# Designing a minibinder against a DUF2808 domain-containing protein

The target is a DUF2808 domain-containing protein from Verrucomicrobiota.

Target sequence: MNFIHSLAHNLRLALCYAGLPRKSFFMRLPALLLALTLGSTSAFAGGIEVVRLLPEYMPAASFMRVSEYFNGKENTRGATILRTQPASREGFYFNLRTKSDTAIEVAWIELQIITPVSPEARTESFAISLPRGSHLTRFGLTGKDWPSPQARPVAWKIRLLSADGAELATQQSFLWSKPDASAPAPKKAE

Starting binder: MSNAERGKMVAYNLRKMLAEGNSTEEEVRALEEEGERVIADPQAREEVRYFLGILRELARRRAAQ

Structure prediction before any mutation:
């Protein structure tokens, strides 16, 4: 109990401090573009390609469009938006652009993530349909499931799964890496 | 151990240190030196450097108490 509370408290304080200089909504783009060039994974079974994955915090205002003022409905501009807290728009999102050779009517996004408030990974699953061609899916930990705009995930792994559970694509952060389970503690003297 | 496996160990140790929250400045520096030695990928280096900075600040604050 104290271990988990200590982690959440320390990470929240430190992440808040680390994020304070970055006030501008427009200043996040360069780092995200660099991430794309290094993390791309070729499509596997099913003929699907991850074109881009942009993890980023998104405030509620970033989802507002003028049409909503007139009709009261969120305008997603054709993107699929999936939230762990449907009533809360603000949160940390993984903005996934895919290109699929075929329409995939039943698929799943599995997100495994270690958040600043918990050292244990949590798993979120999102049901999705993917059209043929290019498509943007924004999925995120929203509302009470994310501690602050300045927080970043500690580690994450995303799998795109077919209806029968086959892995169509995968991406992960570096801190998701685990050593080989057989890797020893310090090697004994030779 | 290959540099790839050593890099995975850096990632694993960093996650553990973040979870425990009680790292010393010396432990943070040692992990930083290993990471810089074995991690070549720029994105991985940026990610590791970011979280090491957080641990360093936490260690500095604890030492000042």
């Amino acid at each position: 109990m104290n271990f988990i509370h200590s982690l959440a408290h320390n990470l929240r304080l430190a992440l808040c401090y680390a994020g304070l200089p970055r006030k501008s909504f427009f200043m996040r783009l360069p780092a995200l573009l660099l991430a794309l060039t290094l993390g791309s994974t070729s499509a596997f079974a099913g003929g699907i390609e991850v074109v881009r994955l942009l993890p980023e915090y998104m405030p509620a205002a970033s989802f507002m469009r003028v049409s909503e003022y007139f009709n009261g409905k969120e305008n997603t501009r054709g993107a699929t938006i999936l939230r762990t807290q449907p009533a809360s728009r603000e949160g940390f999102y993984f903005n996934l652009r895919t290109k699929s050779d075929t329409a995939i009517e039943v698929a799943w996004i599995e997100l495994q993530i270690i958040t600043p408030v918990s050292p244990e990974a949590r798993t979120e699953s999102f049901a999705i349909s993917l059209p043929r061609g290019s498509h943007l899916t924004r999925f995120g930990l929203t509302g009470k499931d994310w501690p602050s705009p300045q927080a970043r995930p500690v580690a994450w792994k995303i799998r795109l799964l077919s209806a029968d559970g086959a892995e169509l694509a995968t991406q992960q952060s570096f801190l998701w890496s685990k050593p080989d389970a057989s890797a020893p503690a310090p090697k004994k003297a030779e | 151990m290959s540099n790839a496996e050593r890099g995975k160990m850096v990632a694993y140790n960093l996650r553990k240190m973040l979870a425990e929250g009680n790292s010393t400045e010396e432990e943070v520096r040692a992990l930083e030196e290993e990471g810089e030695r074995v991690i070549a990928d720029p994105q991985a280096r940026e990610e590791v450097r970011y979280f090491l900075g957080i641990l360093r600040e936490l260690a500095r604050r604890r030492a000042a108490q």

Every structure and every effect on binding described here is computed rather than measured.

## Binder helix 1 and the target's loops

The first step is A19D, in helix 1 of the binder, where A19 only grazes the target's F3, L7 and P119. A19D likely makes the binder much looser than the starting design, our first incumbent. No reliable pose emerges, perhaps because a carboxylate is costly to bury among these nonpolar neighbours.

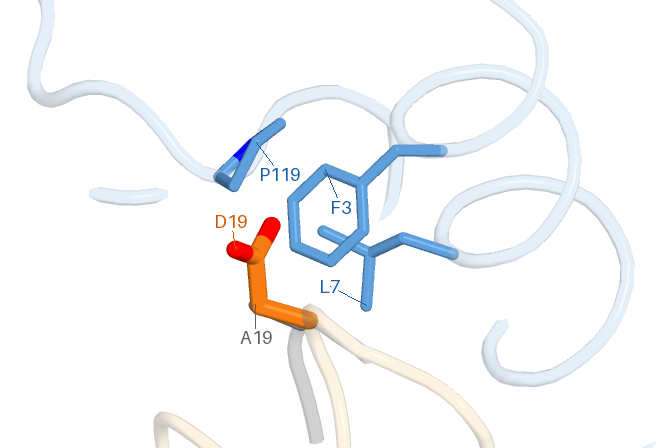
A19D laid onto the earlier pose near target F3, L7 and P119, with the old side chain gray, the new one orange and target residues blue. Only one of the repeated predictions is pictured each time, with dashes for its possible hydrogen bonds; some don't hold up in repeat predictions, and the text doesn't count them.

Next comes L18Y, one position earlier, where the leucine sits at the fringe of target L7, L11, V154 and L175. Our model suggests that L18Y enhances recognition of the target, and it becomes the incumbent. The pose shifts: Y18 lies against target I114, P116, S118 and P119 and hydrogen-bonds to the backbone from T115 to S118. Binder Y50 also gains a hydrogen bond to the target's R152 backbone. Tyrosine probably suits this loop because it offers both a ring for the prolines and a hydroxyl for the backbone.

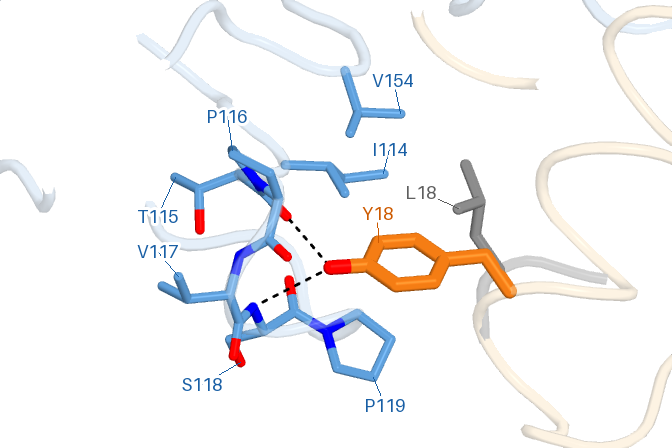
L18Y beside target I114 to P119 and V154, with the old binder laid onto the new pose.

Y12R replaces a helix 1 ring that rests on target P179. Note that it is expected to weaken the complex, so Y12 stays. The arginine reaches target S177, K178 and P179, but binder E5 loses its hydrogen bond to the target's D180 backbone, and binder K8 leaves S177. A flat ring may hold the proline more steadily than a flexible, charged chain can.

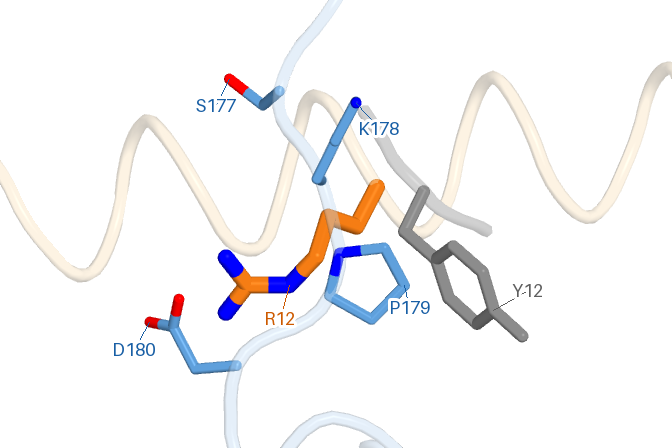
Y12R with target S177, K178, P179 and D180.

Y18M exchanges the tyrosine that packs and hydrogen-bonds along the target's I114 to P119 stretch. It likely gives a far looser binder than the incumbent. In a shifted pose, the methionine touches only target L11. Flexible hydrophobic bulk appears to be a poor substitute for the ring and hydroxyl.

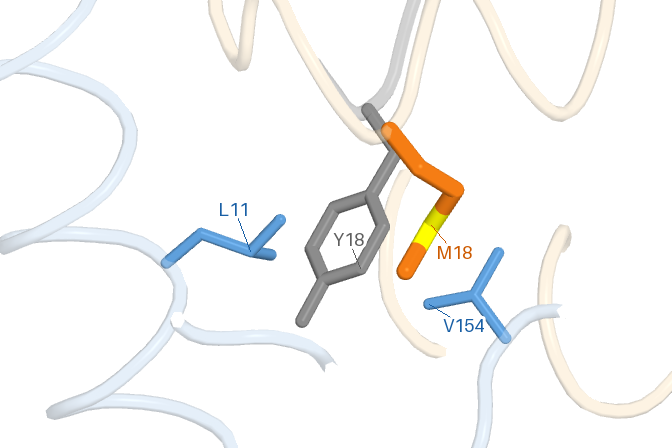
Y18M near target L11 and V154, with the old binder laid onto the new pose.

The next step, A11L, enlarges a helix 1 side chain that sits against target F174 and L175. The model suggests that it severely hinders recognition, and A11 remains. The complex cannot be placed with confidence. Alanine's single methyl group already reaches the target, so there is probably little room for more.

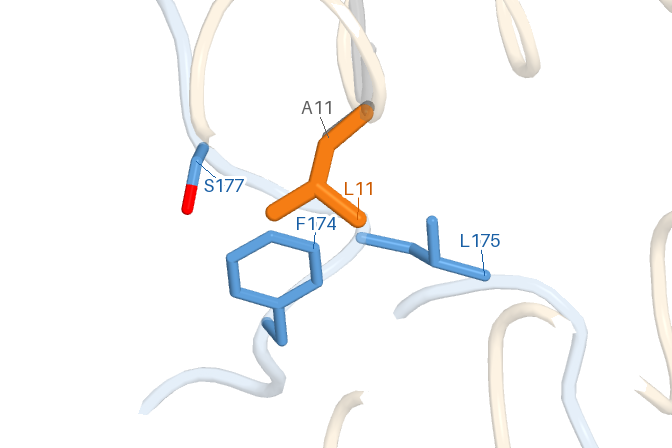
A11L laid onto the earlier pose beside target F174, L175 and S177.

R15Y changes the helix 1 arginine that hydrogen-bonds to the backbone of target L175 and S177. The replacement is expected to weaken the complex greatly and is dropped. Again no dependable pose is found. Arginine's long, flexible arm can donate hydrogen bonds to several backbone carbonyls, an arrangement that a rigid ring is unlikely to reproduce.

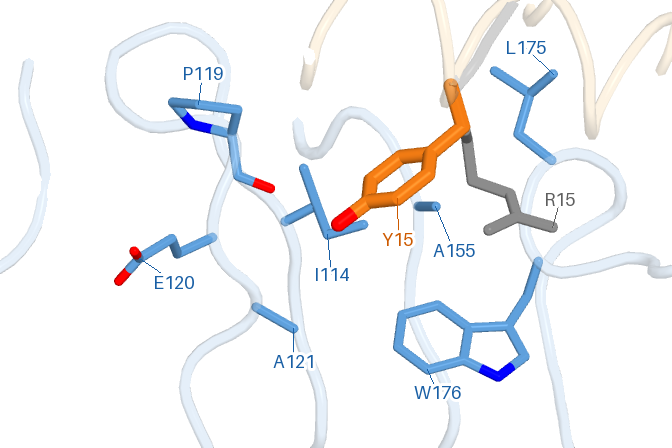
R15Y laid onto the earlier pose among target I114, P119, A155, L175 and W176.

## Around the target's R152, F174 and P179

I39S+Y50M alters two binder sites. I39, in a loop, leans on target F174, while Y50, in helix 3, lies against target R152 and hydrogen-bonds to its backbone. The pair likely makes the binder much looser, so the incumbent stands. The variant has no trustworthy pose. Serine offers little nonpolar cover and methionine has no hydroxyl, but this step cannot separate the two effects.

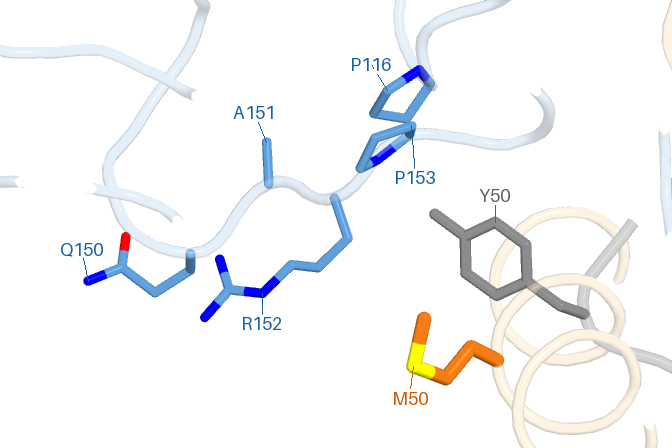
Y50M with target P116 and Q150 to P153.

Back in helix 1, M9R replaces a methionine that touches target P179 and P186. Our model suggests that M9R improves recognition, and it joins L18Y in the incumbent. R9 keeps the P179 contact, which binder E5 gains and binder K8 loses. These small changes do not explain the result, although arginine may suit a partly exposed site better than methionine.

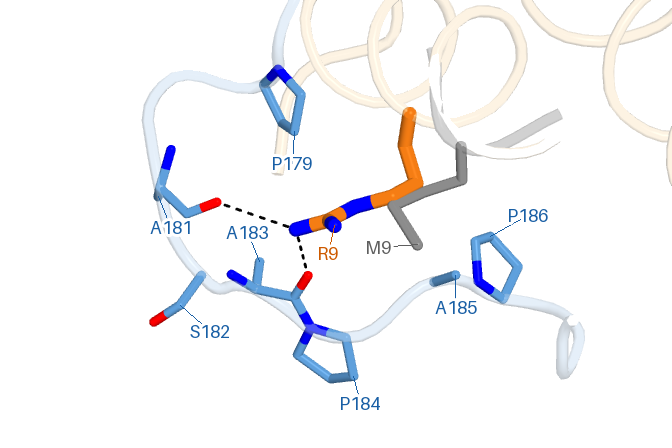
M9R alongside target P179 and A181 to P186.

Y18T+E34R replaces both the tyrosine bound to the target's P116 loop and a helix 2 glutamate with no lasting target contact. The pair is expected to weaken the complex sharply and is not kept. The pose shifts, leaving T18 touching only target V154, and binder Y50 loses its hydrogen bond to R152. R34 does reach target E190 and bond to its backbone. Given the Y18M result, losing the tyrosine is the likelier cause, though neither replacement is tested alone.

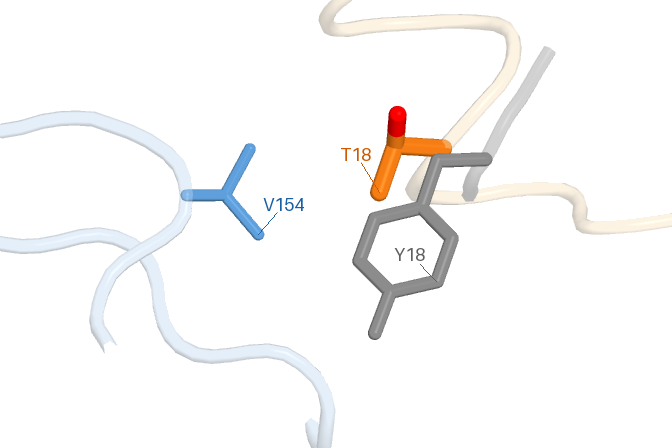
Y18T next to target V154, with the old binder laid onto the new pose.

## The target's V154, F174 and L175 patch

In V10I+F51L, the helix 1 valine has no persistent contact with the target, whereas the helix 3 phenylalanine presses against target V154 and L175. Together the replacements likely make the binder tighter, and both are carried forward. I10 still has no steady contact, and L51 keeps the same partners. As the pose shifts, binder R15 reaches target W176 and binder Y50 reaches P116, while Y18 gives up its bond to the V117 backbone. The smaller leucine may let the helices settle more closely, but the credit belongs to the pair.

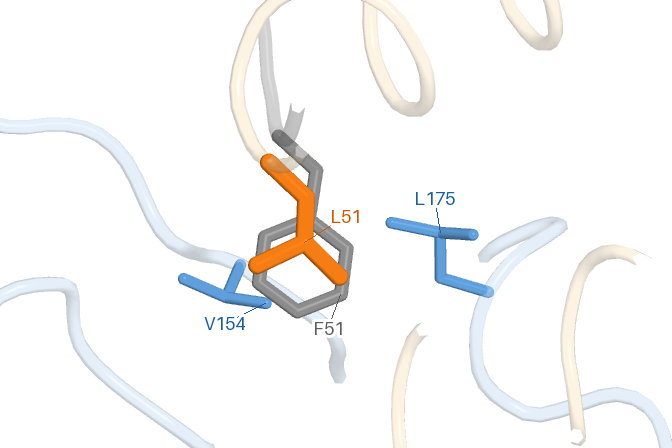
F51L against target V154 and L175.

A44L+E47D falls within helix 3. A44 touches target F174, and E47 lies along S173 to L175, hydrogen-bonding to S173 and to the backbone of F174 and L175. The model suggests that this combination strongly hinders recognition, so it is discarded. D47 forms a salt bridge with target R152 but loses those hydrogen bonds. L44 still touches F174, while binder I39 no longer does. Aspartate may be too short, leucine too bulky, or both. A new salt bridge is no guarantee of better predicted binding.

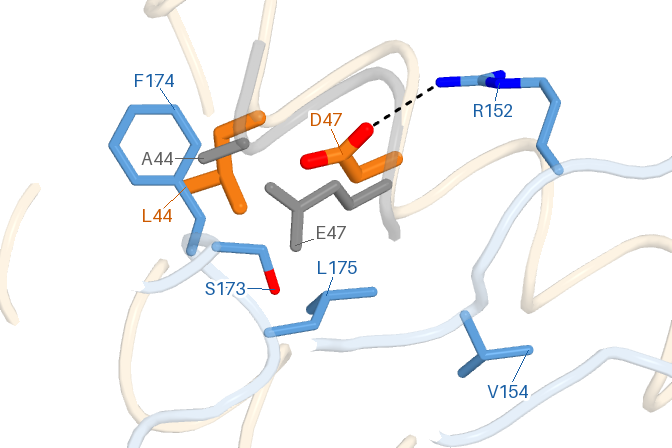
E47D and A44L with target R152, V154, S173, F174 and L175.

A11P returns to the alanine facing target F174 and L175. It is expected to weaken the complex, and the incumbent is unchanged. Proline keeps both contacts and adds S177, yet binder E5, K8 and R15 lose contacts with target D180, S177 and W176, respectively. Proline lacks the backbone NH that a helix needs, so it may distort helix 1 as well as crowd the site.

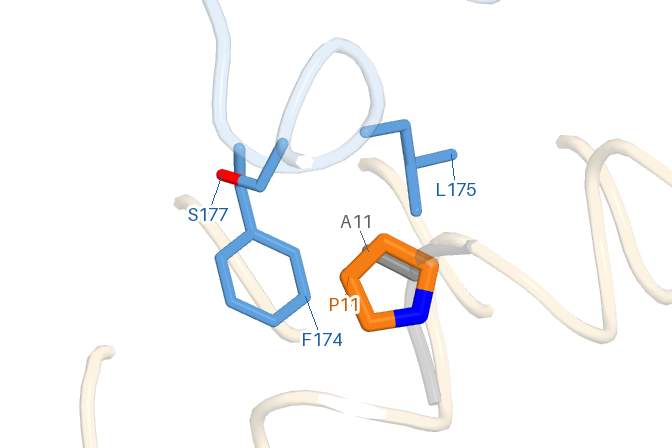
A11P with target F174, L175 and S177.

A11I puts a branched side chain in place of the same alanine against F174 and L175. This likely gives a looser binder, and alanine is retained. The pose shifts, I11 touches only L175, and the contacts of E5, K8 and R15 lost with proline are lost again. Leucine, proline and isoleucine all point to a space that best fits something small.

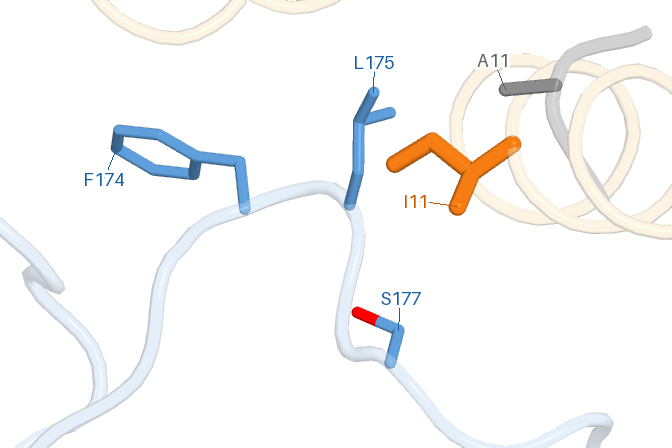
A11I with target F174, L175 and S177.

R15F+A44L replaces the arginine that bonds to the target's L175 and S177 backbone and touches W176, along with the alanine beside F174. Our model suggests that recognition suffers greatly, and neither is kept. In the shifted pose, F15 meets target I114 and V154 without any hydrogen bonds. L44 stays on F174, but binder A11 loses it. The outcome agrees with R15Y, although A44L, never tried alone, may contribute.

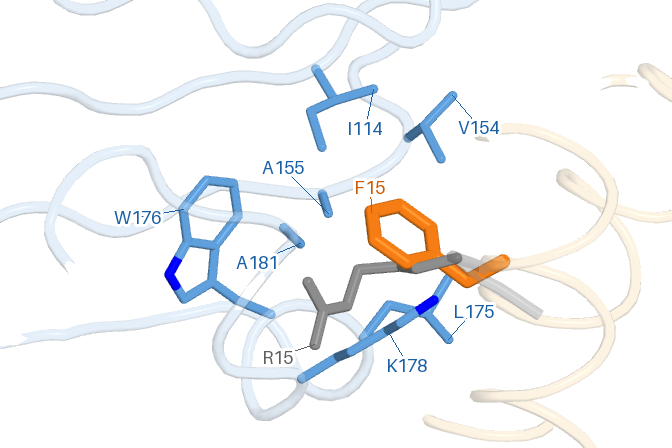
R15F among target I114, V154, A155, L175, W176 and K178.

L51E brings a charge to the helix 3 position that covers target V154 and L175. It is expected to weaken the complex severely, so L51 stays. The prediction yields no credible pose. Phenylalanine and leucine both fit here, which suggests that the patch needs nonpolar cover and cannot repay the cost of stripping water from glutamate.

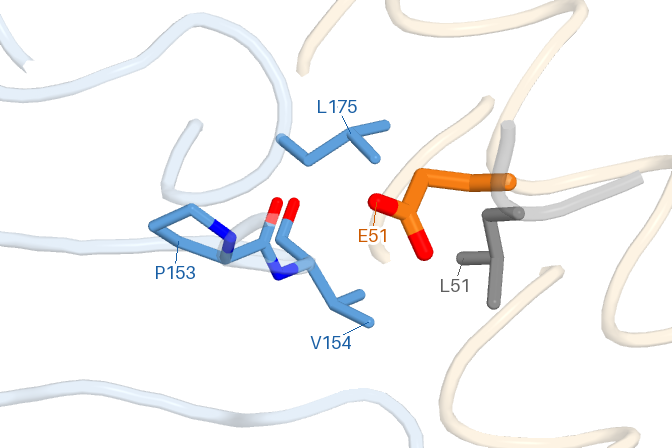
L51E laid onto the earlier pose near target P153, V154 and L175.

## Binder helix 2

E34V changes the glutamate that makes no steady contact with the target. It likely leaves the binder neither tighter nor looser, and E34 is retained. The pose shifts, but valine finds no lasting partner either, so this position appears to matter little to the interface.

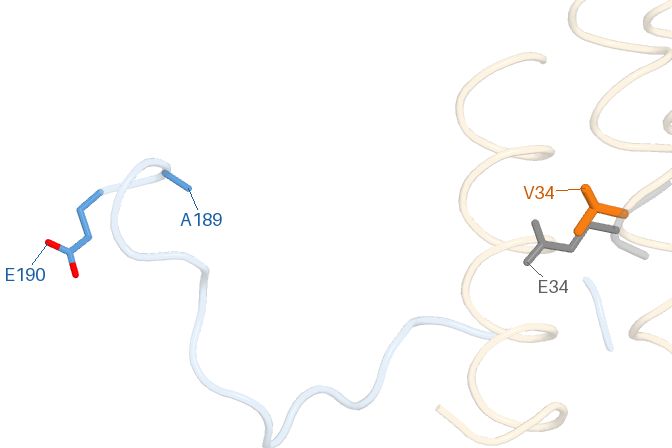
E34V with target A189 and E190.

## What the target asks of a binder

The best design overall carries M9R+V10I+L18Y+F51L. Its interface is modelled with confidence, and it is predicted to bind far better than the starting design.

Final binder: MSNAERGKRIAYNLRKMYAEGNSTEEEVRALEEEGERVIADPQAREEVRYLLGILRELARRRAAQ

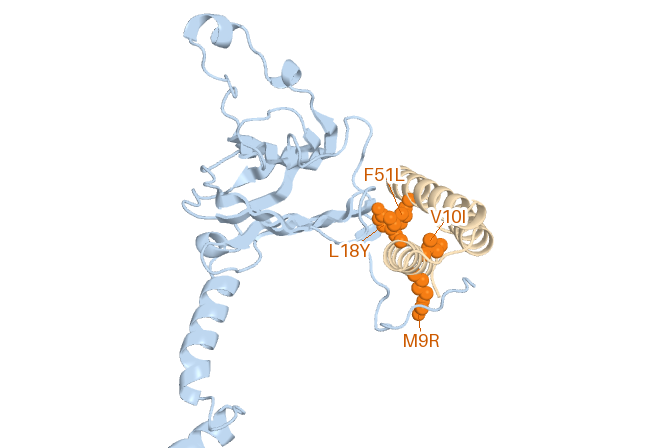
The whole final complex, with the target pale blue, the binder pale orange and side chains that differ from the start as orange spheres.

The predictions favor a binder that covers the target's nonpolar V154, F174 and L175 while hydrogen-bonding to the backbone nearby. In helix 1, that means tyrosine at 18 for the P116 loop, arginine at 15 for the L175 and S177 backbone, and a small alanine at 11. Tyrosine at 12 and arginine at 9 suit the target's P179.

In helix 3, they favor a nonpolar side chain at 51, with leucine preferred when paired with I10. Binder I39, A44 and V48 surround F174, E47 bonds to the S173 to L175 stretch, and Y50 lies against P116 and R152. These are sensible to preserve, though none is changed on its own.

The predictions argue against acidic residues at binder positions 19 and 51, bulk or proline at 11, aromatic rings in place of R15, and giving up the tyrosine at 18.